Biochemist: The target is the large ribosomal subunit protein uL29 from Alphaproteobacteria.

Target sequence: MKVEELKDKNIEQLESSFKELKKEAFNLRFQKANGQLENTSRVKIVRRSVARVMTLIKQKSEKVVER

Starting nanobody sequence: QVQLQESGGGLVQAGGSLTLSCAVSGLTSSLSVDGWFRQAPGKEREFVAAIRILVGFPYYTDSVKGRFTISRDNAKNTVFLQMNSLKPEDTAVYYCAARRSSGPLRNARPEDFDYWGQGTQVTVSS

Predicted starting complex, target first:
């Protein structure tokens, strides 16, 4: 996932993405343990996507509360 | 409903340290942010610190940055405020608060938070 695809998401949408990515990361780890992991490059992509989402959540958390 | 209970307040000398705890119970799955506010005598309740429950990112008011650390044990639904290098101006009743909304944290006000504890007194003597 690229930063430009995520940059317009609000924090709620980013937290949803984080939950889904963490779920996928868990499933990939389970597949590896069972010898069923076919797309090993996906592990790196998911890890990088988690980091990008977390960076954006931090940045947006520091913005002013809208009233 | 969500219920919050603070503990750990007390009397401490300037330069000292104190850890506040807040137990969060009830329907906690709807919460996005836990935070701490404080109210000194004759003043309005002011924001101190907040933490995002899901990702654990903290945010602090300027006057406590570098001295206070907010953290959360998500398994126990307990939020902590570690207060170091305490000053007499930190004297206040400290309130634990929680918010369902996942929006930003800067310039947070009491009306932005949905649930409140009863408060714990922190007194910092000279």
């Amino acid at each position: 996932m690229k930063v430009e695809e995520l940059k317009d998401k609000n924090i709620e949408q980013l937290e949803s993405s984080f939950k889904e990515l963490k779920k996928e990361a868990f499933n990939l780890r389970f597949q590896k343990a069972n010898g069923q992991l076919e797309n090993t490059s996906r592990v790196k992509i998911v890890r990088r996507s988690v980091a990008r989402v977390m960076t954006l959540i931090k940045q947006k958390s520091e913005k002013v509360v809208e009233r | 409903q969500v219920q919050l209970q603070e503990s750990g307040g007390g009397l401490v000398q300037a330069g000292g340290s104190l850890t506040l705890s807040c137990a969060v119970s009830g329907l906690t799955s709807s919460l996005s942010v836990d935070g701490w506010f404080r109210q000194a005598p004759g003043k309005e309740r002011e924001f101190v610190a907040a933490i995002r429950i899901l990702v654990g990112f903290p945010y602090y008011t300027d006057s406590v940055k570098g001295r206070f650390t907010i953290s959360r044990d998500n398994a126990k639904n307990t939020v902590f405020l570690q207060m170091n290098s305490l000053k007499p101006e930190d004297t206040a009743v400290y309130y634990c608060a929680a918010r369902r909304s996942s929006g930003p944290l800067r310039n947070a006000r009491p009306e932005d938070f949905d649930y409140w504890g009863q408060g714990t007194q922190v007194t910092v003597s000279s």

Structural biologist: All structures and effects here are computed from models of the complex and its interface, rather than measured.

Biochemist: Numbering sequentially along each chain, what does the binder substitution L54E do?

Structural biologist: Predicted affinity decreases. L54, in CDR2, rests against the target's E15, F18 and K19. Glutamate keeps the last two but loses E15, perhaps because the two negative charges repel. The parent sequence stays as it is.

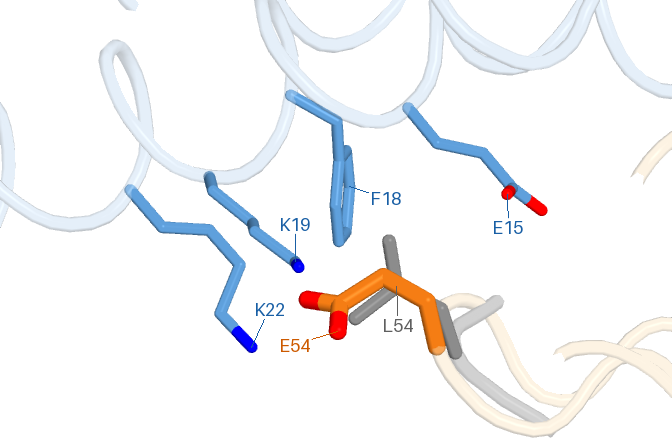
L54E beside target E15, F18, K19 and K22, with the old side chain gray, the new one orange and target residues blue. Dashes in these pictures mark polar contacts in a single prediction; the text follows the consensus of the predictions, so the two can differ.

Biochemist: What about N107G, in CDR3?

Structural biologist: That is expected to help, so it joins the parent sequence. Asparagine and glycine both hydrogen-bond to target R67 through their backbone, so the contacts leave the gain unexplained. Glycine's conformational freedom may let the loop settle more comfortably.

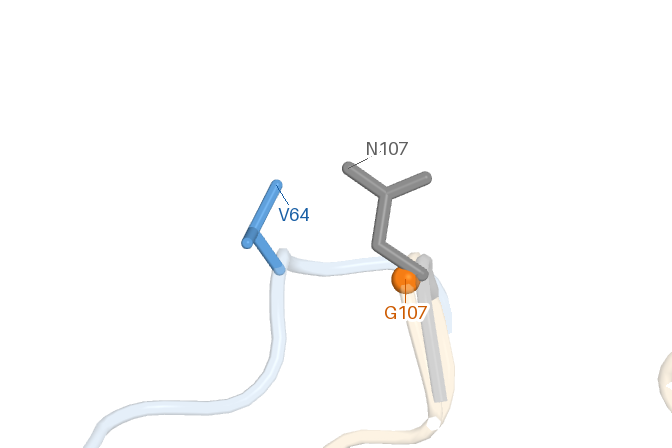
N107G with target V64.

Biochemist: And R106L, next door?

Structural biologist: Predicted affinity drops sharply, and R106 stays. It lies against target V64 and forms backbone-to-backbone hydrogen bonds with K63 and V65. Leucine touches E62 and keeps the V65 bond but loses the one to K63. Binder P104 also leaves V64, while binder Y59 gains a hydrogen bond to target S61. The side chain apparently influences how the two backbones line up.

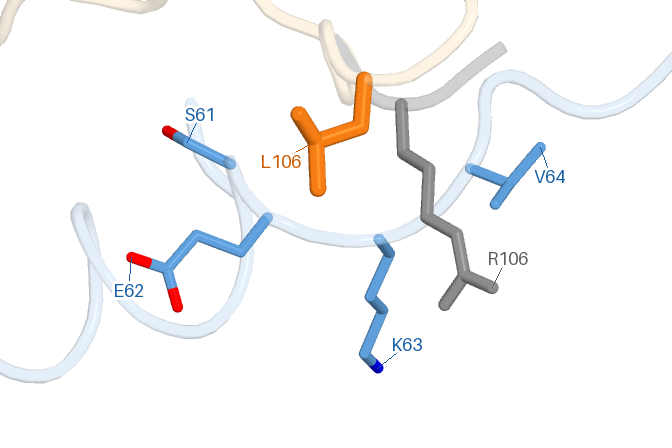
R106L with target S61, E62, K63 and V64.

Biochemist: How does R106W compare with the parent sequence?

Structural biologist: It is expected to hurt badly and is dropped. Arginine's backbone pairing and V64 contact give way to a model too uncertain to read contacts from. The rigid indole may be hard to accommodate, but that is conjecture.

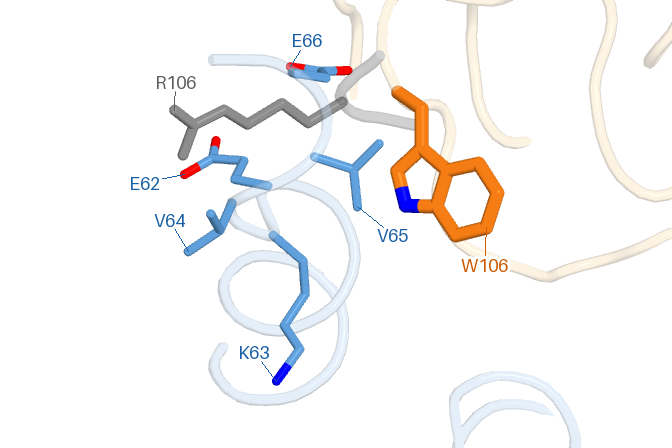
R106W with target residues E62 through E66.

Biochemist: Back in CDR2, what comes of L54Y?

Structural biologist: Predicted affinity falls, so leucine remains. Of its three target partners, tyrosine retains only K19, losing E15 and F18. The large ring probably fits this helical surface less closely.

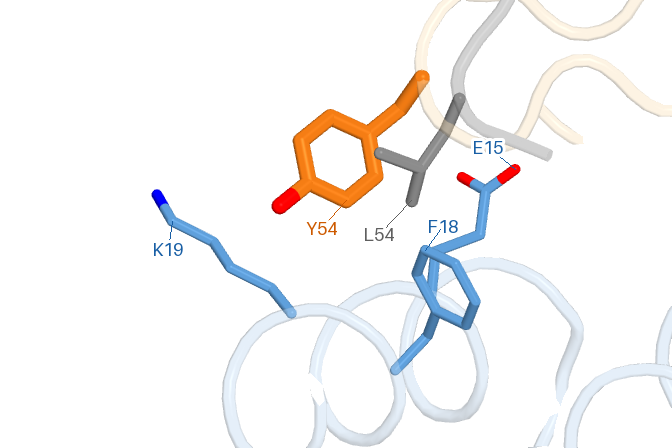
L54Y with target E15, F18 and K19.

Biochemist: What happens with F57M in the same loop?

Structural biologist: Predicted affinity increases, and M57 is carried forward. Like phenylalanine, it sits against target M54, I57 and K58, and its flexible hydrophobic chain may conform to them better. Elsewhere, binder V55 trades target I57 for M54, and binder R106 adds a backbone bond to target S61. Binder R52 and S102 lose packing against S61 and E12, respectively, so the effect need not be purely local.

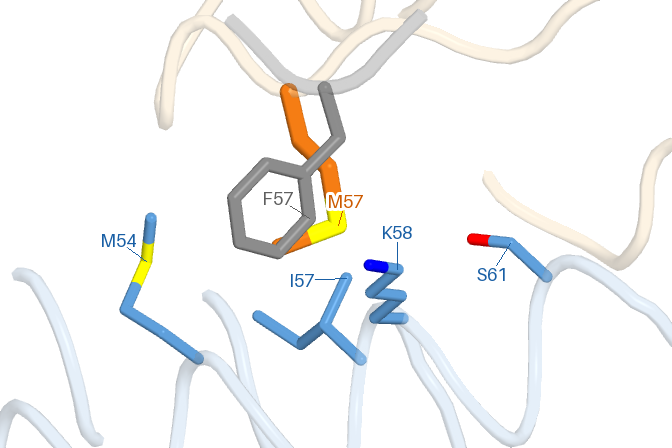
F57M with target M54, I57, K58 and S61.

Biochemist: And the step to L54V?

Structural biologist: It is expected to help, and it enters the parent sequence. Valine gives up target F18 but holds E15 and K19, while binder V55 regains target I57 and binder S102 again rests on target E12. A compact hydrophobic residue may let its neighbors seat better. Valine also preserves the E15 contact that glutamate and tyrosine both lose.

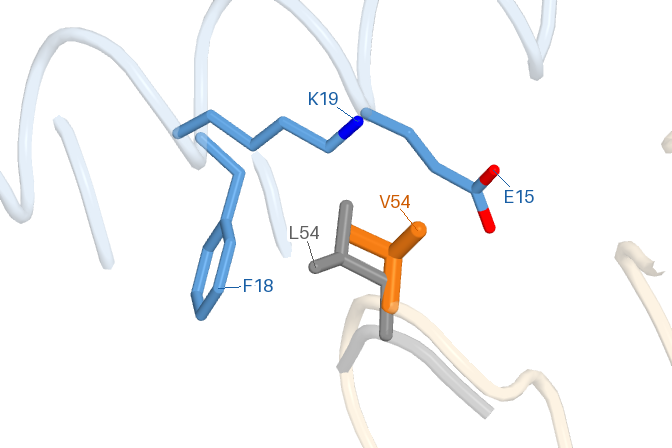
L54V with target E15, F18 and K19.

Biochemist: What does S102A do in CDR3?

Structural biologist: Predicted affinity is essentially unchanged, and serine is retained. S102 touches target E12 and hydrogen-bonds to its backbone. Alanine keeps the contact without the bond, suggesting that this bond contributes little.

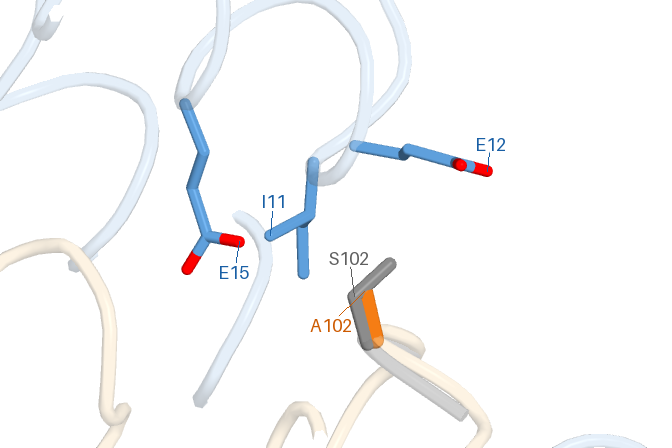
S102A with target I11, E12 and E15.

Biochemist: How does Y59R fare?

Structural biologist: It is expected to hurt, so Y59 stays. This CDR2 tyrosine lies against target E62, which arginine only grazes. Opposite charges could attract, but no salt bridge appears, and the ring's broad surface seems more useful.

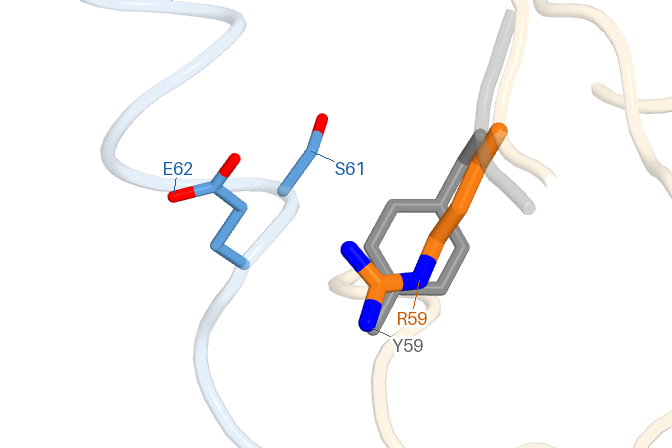
Y59R with target S61 and E62.

Biochemist: What is the effect of P104Y?

Structural biologist: A large decrease in predicted affinity, and it is set aside. P104, in CDR3, nestles against target K63 and V64, whereas tyrosine finds no lasting partner and the binder shifts position. Binder R52 swaps its hydrogen bond to target S61 for a salt bridge with E15, binder Y59 moves from target E62 to S61, and binder S102 loses its bond to target E12. Proline's constrained backbone may be shaping the loop.

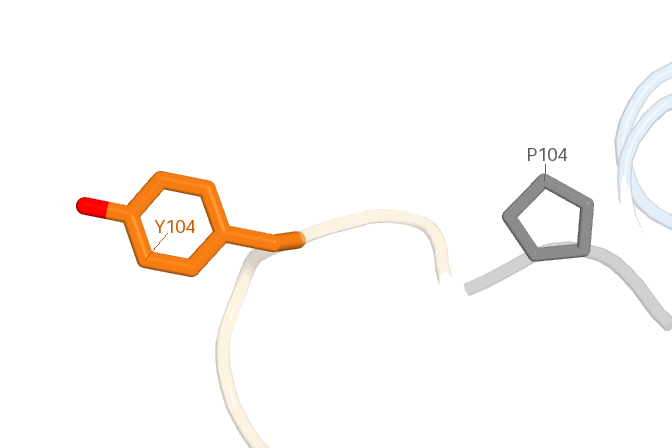
P104Y, with the old binder laid onto the new pose and no target residue close enough to draw.

Biochemist: And S102L?

Structural biologist: Predicted affinity goes down, leaving serine in place. Leucine keeps touching target E12 and adds I11, and binder P104 reaches target V65. The hydrogen bond to E12 disappears, but alanine loses that at no apparent cost, so the contacts do not account for this decrease.

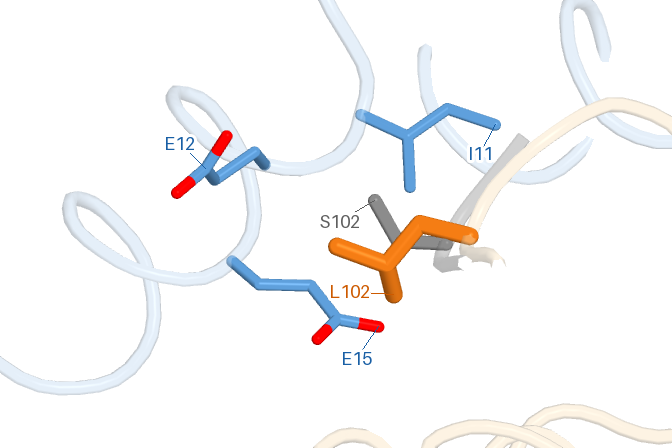
S102L with target I11, E12 and E15.

Biochemist: Farther along CDR3, what about D112E?

Structural biologist: It is expected to hurt and is not kept. D112 forms a salt bridge with target R67. Glutamate has the same charge but lies against V65 instead. Binder G107 and R109 also lose their contacts with R67, and binder Y59 leaves target E62. One extra methylene seems enough to misplace the charge.

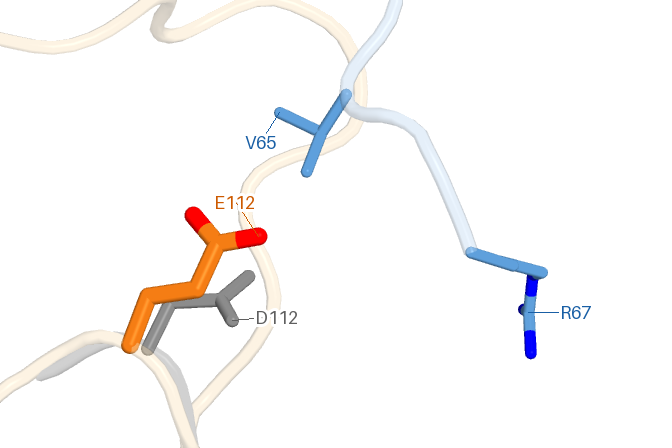
D112E with target V65 and R67.

Biochemist: What does P104M give?

Structural biologist: Much lower predicted affinity, so proline remains. Methionine preserves the contacts with target K63 and V64 and adds S61. Yet three hydrogen bonds vanish: binder S102 to target E12, R106 to V65, and G107 to R67. Together with the tyrosine result, this suggests that proline matters for the loop's conformation as well as for its own contacts.

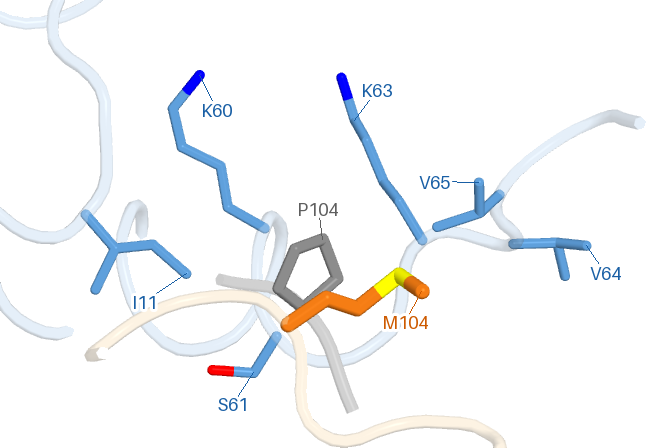
P104M with target I11, K60, S61, K63, V64 and V65.

Biochemist: How about R106Y?

Structural biologist: Predicted affinity decreases, and arginine stays. In the current parent sequence, R106 touches target E62 and V64 and pairs with the backbone of K63 and V65. Tyrosine keeps most of this but bonds to S61 in place of K63, and binder Y59 loses target E62. Leucine also forfeits the K63 bond, so arginine may be best at supporting that pairing.

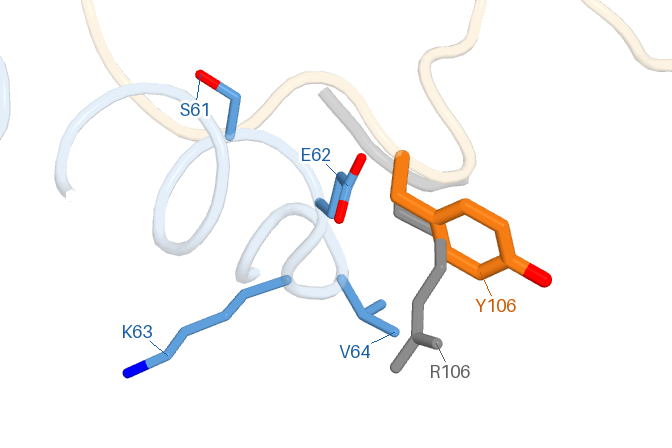
R106Y with target S61, E62, K63 and V64.

Biochemist: And D112T?

Structural biologist: It is expected to hurt severely and is discarded. Neutral threonine cannot replace aspartate's salt bridge and makes no consistent target contact. Binder G107 and R109 again lose target R67. Aspartate probably holds R67 in place and offsets the positive charge of nearby R109.

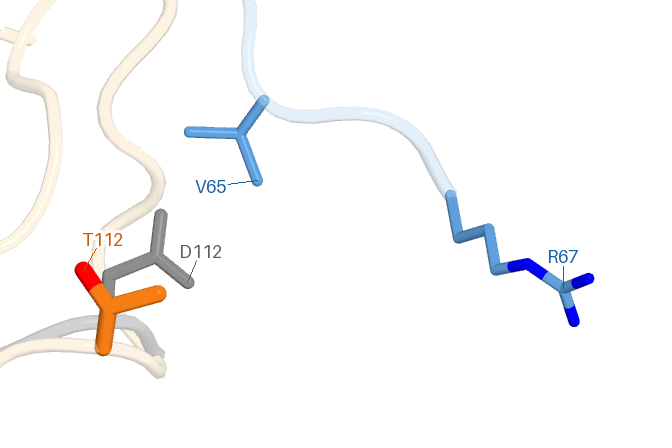
D112T with target V65 and R67.

Biochemist: What follows from S102Y?

Structural biologist: No appreciable change in predicted affinity, so the parent sequence keeps serine. Tyrosine loses the hydrogen bond to target E12 but spreads over I11, E12 and E15. Binder P104 gains target S61, and binder E111 forms a salt bridge with target R67. These additions bring no net benefit, though they suggest that size alone is not leucine's problem here.

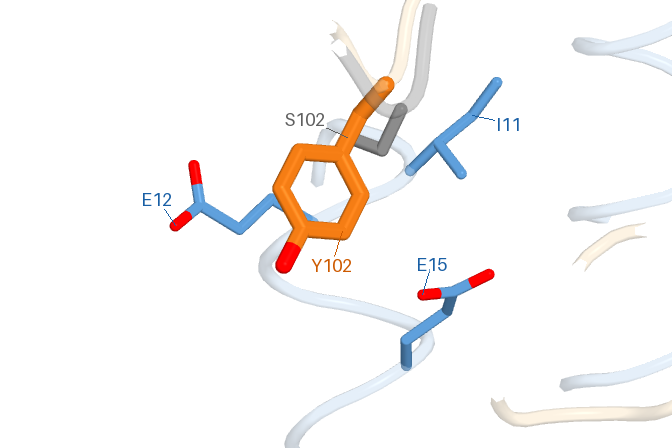
S102Y with target I11, E12 and E15.

Biochemist: What about L105N, also in CDR3?

Structural biologist: Predicted affinity falls steeply, and the substitution is dropped. L105 makes a backbone-to-backbone hydrogen bond with target S61, whereas asparagine merely brushes N10 and I11 as the binder repositions. Binder R52, Y59 and S102 rearrange much as they do with P104Y, and binder F47 meets target V65. Leucine's hydrophobic side chain may help organize the loop in a way that a polar amide cannot.

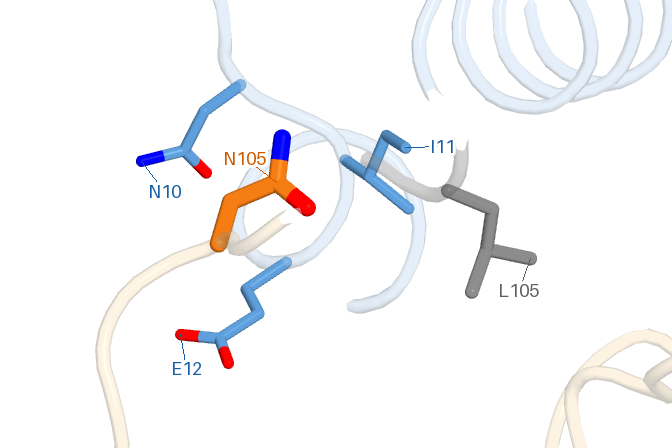
L105N with target N10, I11 and E12, the old binder laid onto the new pose.

Biochemist: And L105I?

Structural biologist: That is expected to hurt, so leucine stays. Isoleucine retains the backbone bond to target S61, and binder Y59 gains packing and a hydrogen bond there, while binder S102 loses its bond to target E12. These changes do not clearly explain the decrease. Branching nearer the backbone may suit the loop less well.

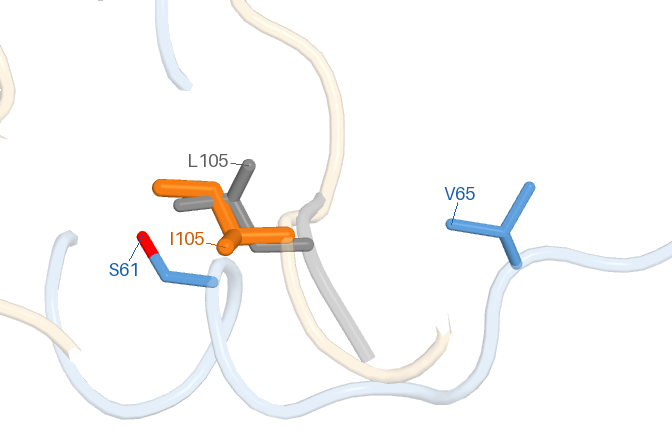
L105I with target S61 and V65.

Biochemist: Which design comes out best overall?

Structural biologist: The one carrying L54V/F57M/N107G. Its predicted affinity is far higher than that of the starting nanobody, and its interface is modelled with confidence.

Final sequence: QVQLQESGGGLVQAGGSLTLSCAVSGLTSSLSVDGWFRQAPGKEREFVAAIRIVVGMPYYTDSVKGRFTISRDNAKNTVFLQMNSLKPEDTAVYYCAARRSSGPLRGARPEDFDYWGQGTQVTVSS

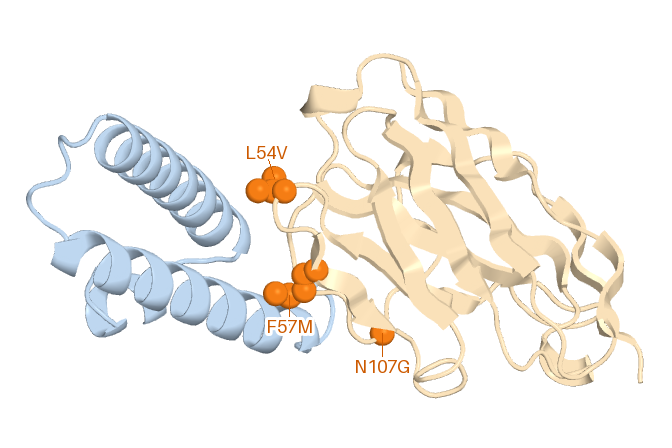
The whole final complex, with the target pale blue, the binder pale orange and the side chains that differ from the start as orange spheres.

Biochemist: So what does this target want from a binder?

Structural biologist: On the target's helices, the predictions favor modestly sized hydrophobic side chains from CDR2: valine at 54 against E15 and K19, and methionine at 57 against M54, I57 and K58. Between them, binder V55 covers target F18, M54 and I57. Binder R52 hydrogen-bonds to target S61, though neither it nor V55 is varied, and binder Y59 supplies a ring against target E62.

From S61 to R67, the target appears to want a CDR3 shaped for backbone hydrogen bonding. The predictions favor binder P104, L105, R106 and G107 there, with the short, acidic D112 meeting target R67. Binder position 102 is more tolerant, accepting serine, alanine or tyrosine, though leucine fares worse.

They disfavor glutamate or tyrosine at 54, arginine at 59, and either lengthening or neutralizing D112. Above all, they argue against disturbing binder residues 104 to 106, where every substitution tried lowers predicted affinity, even when it adds contacts.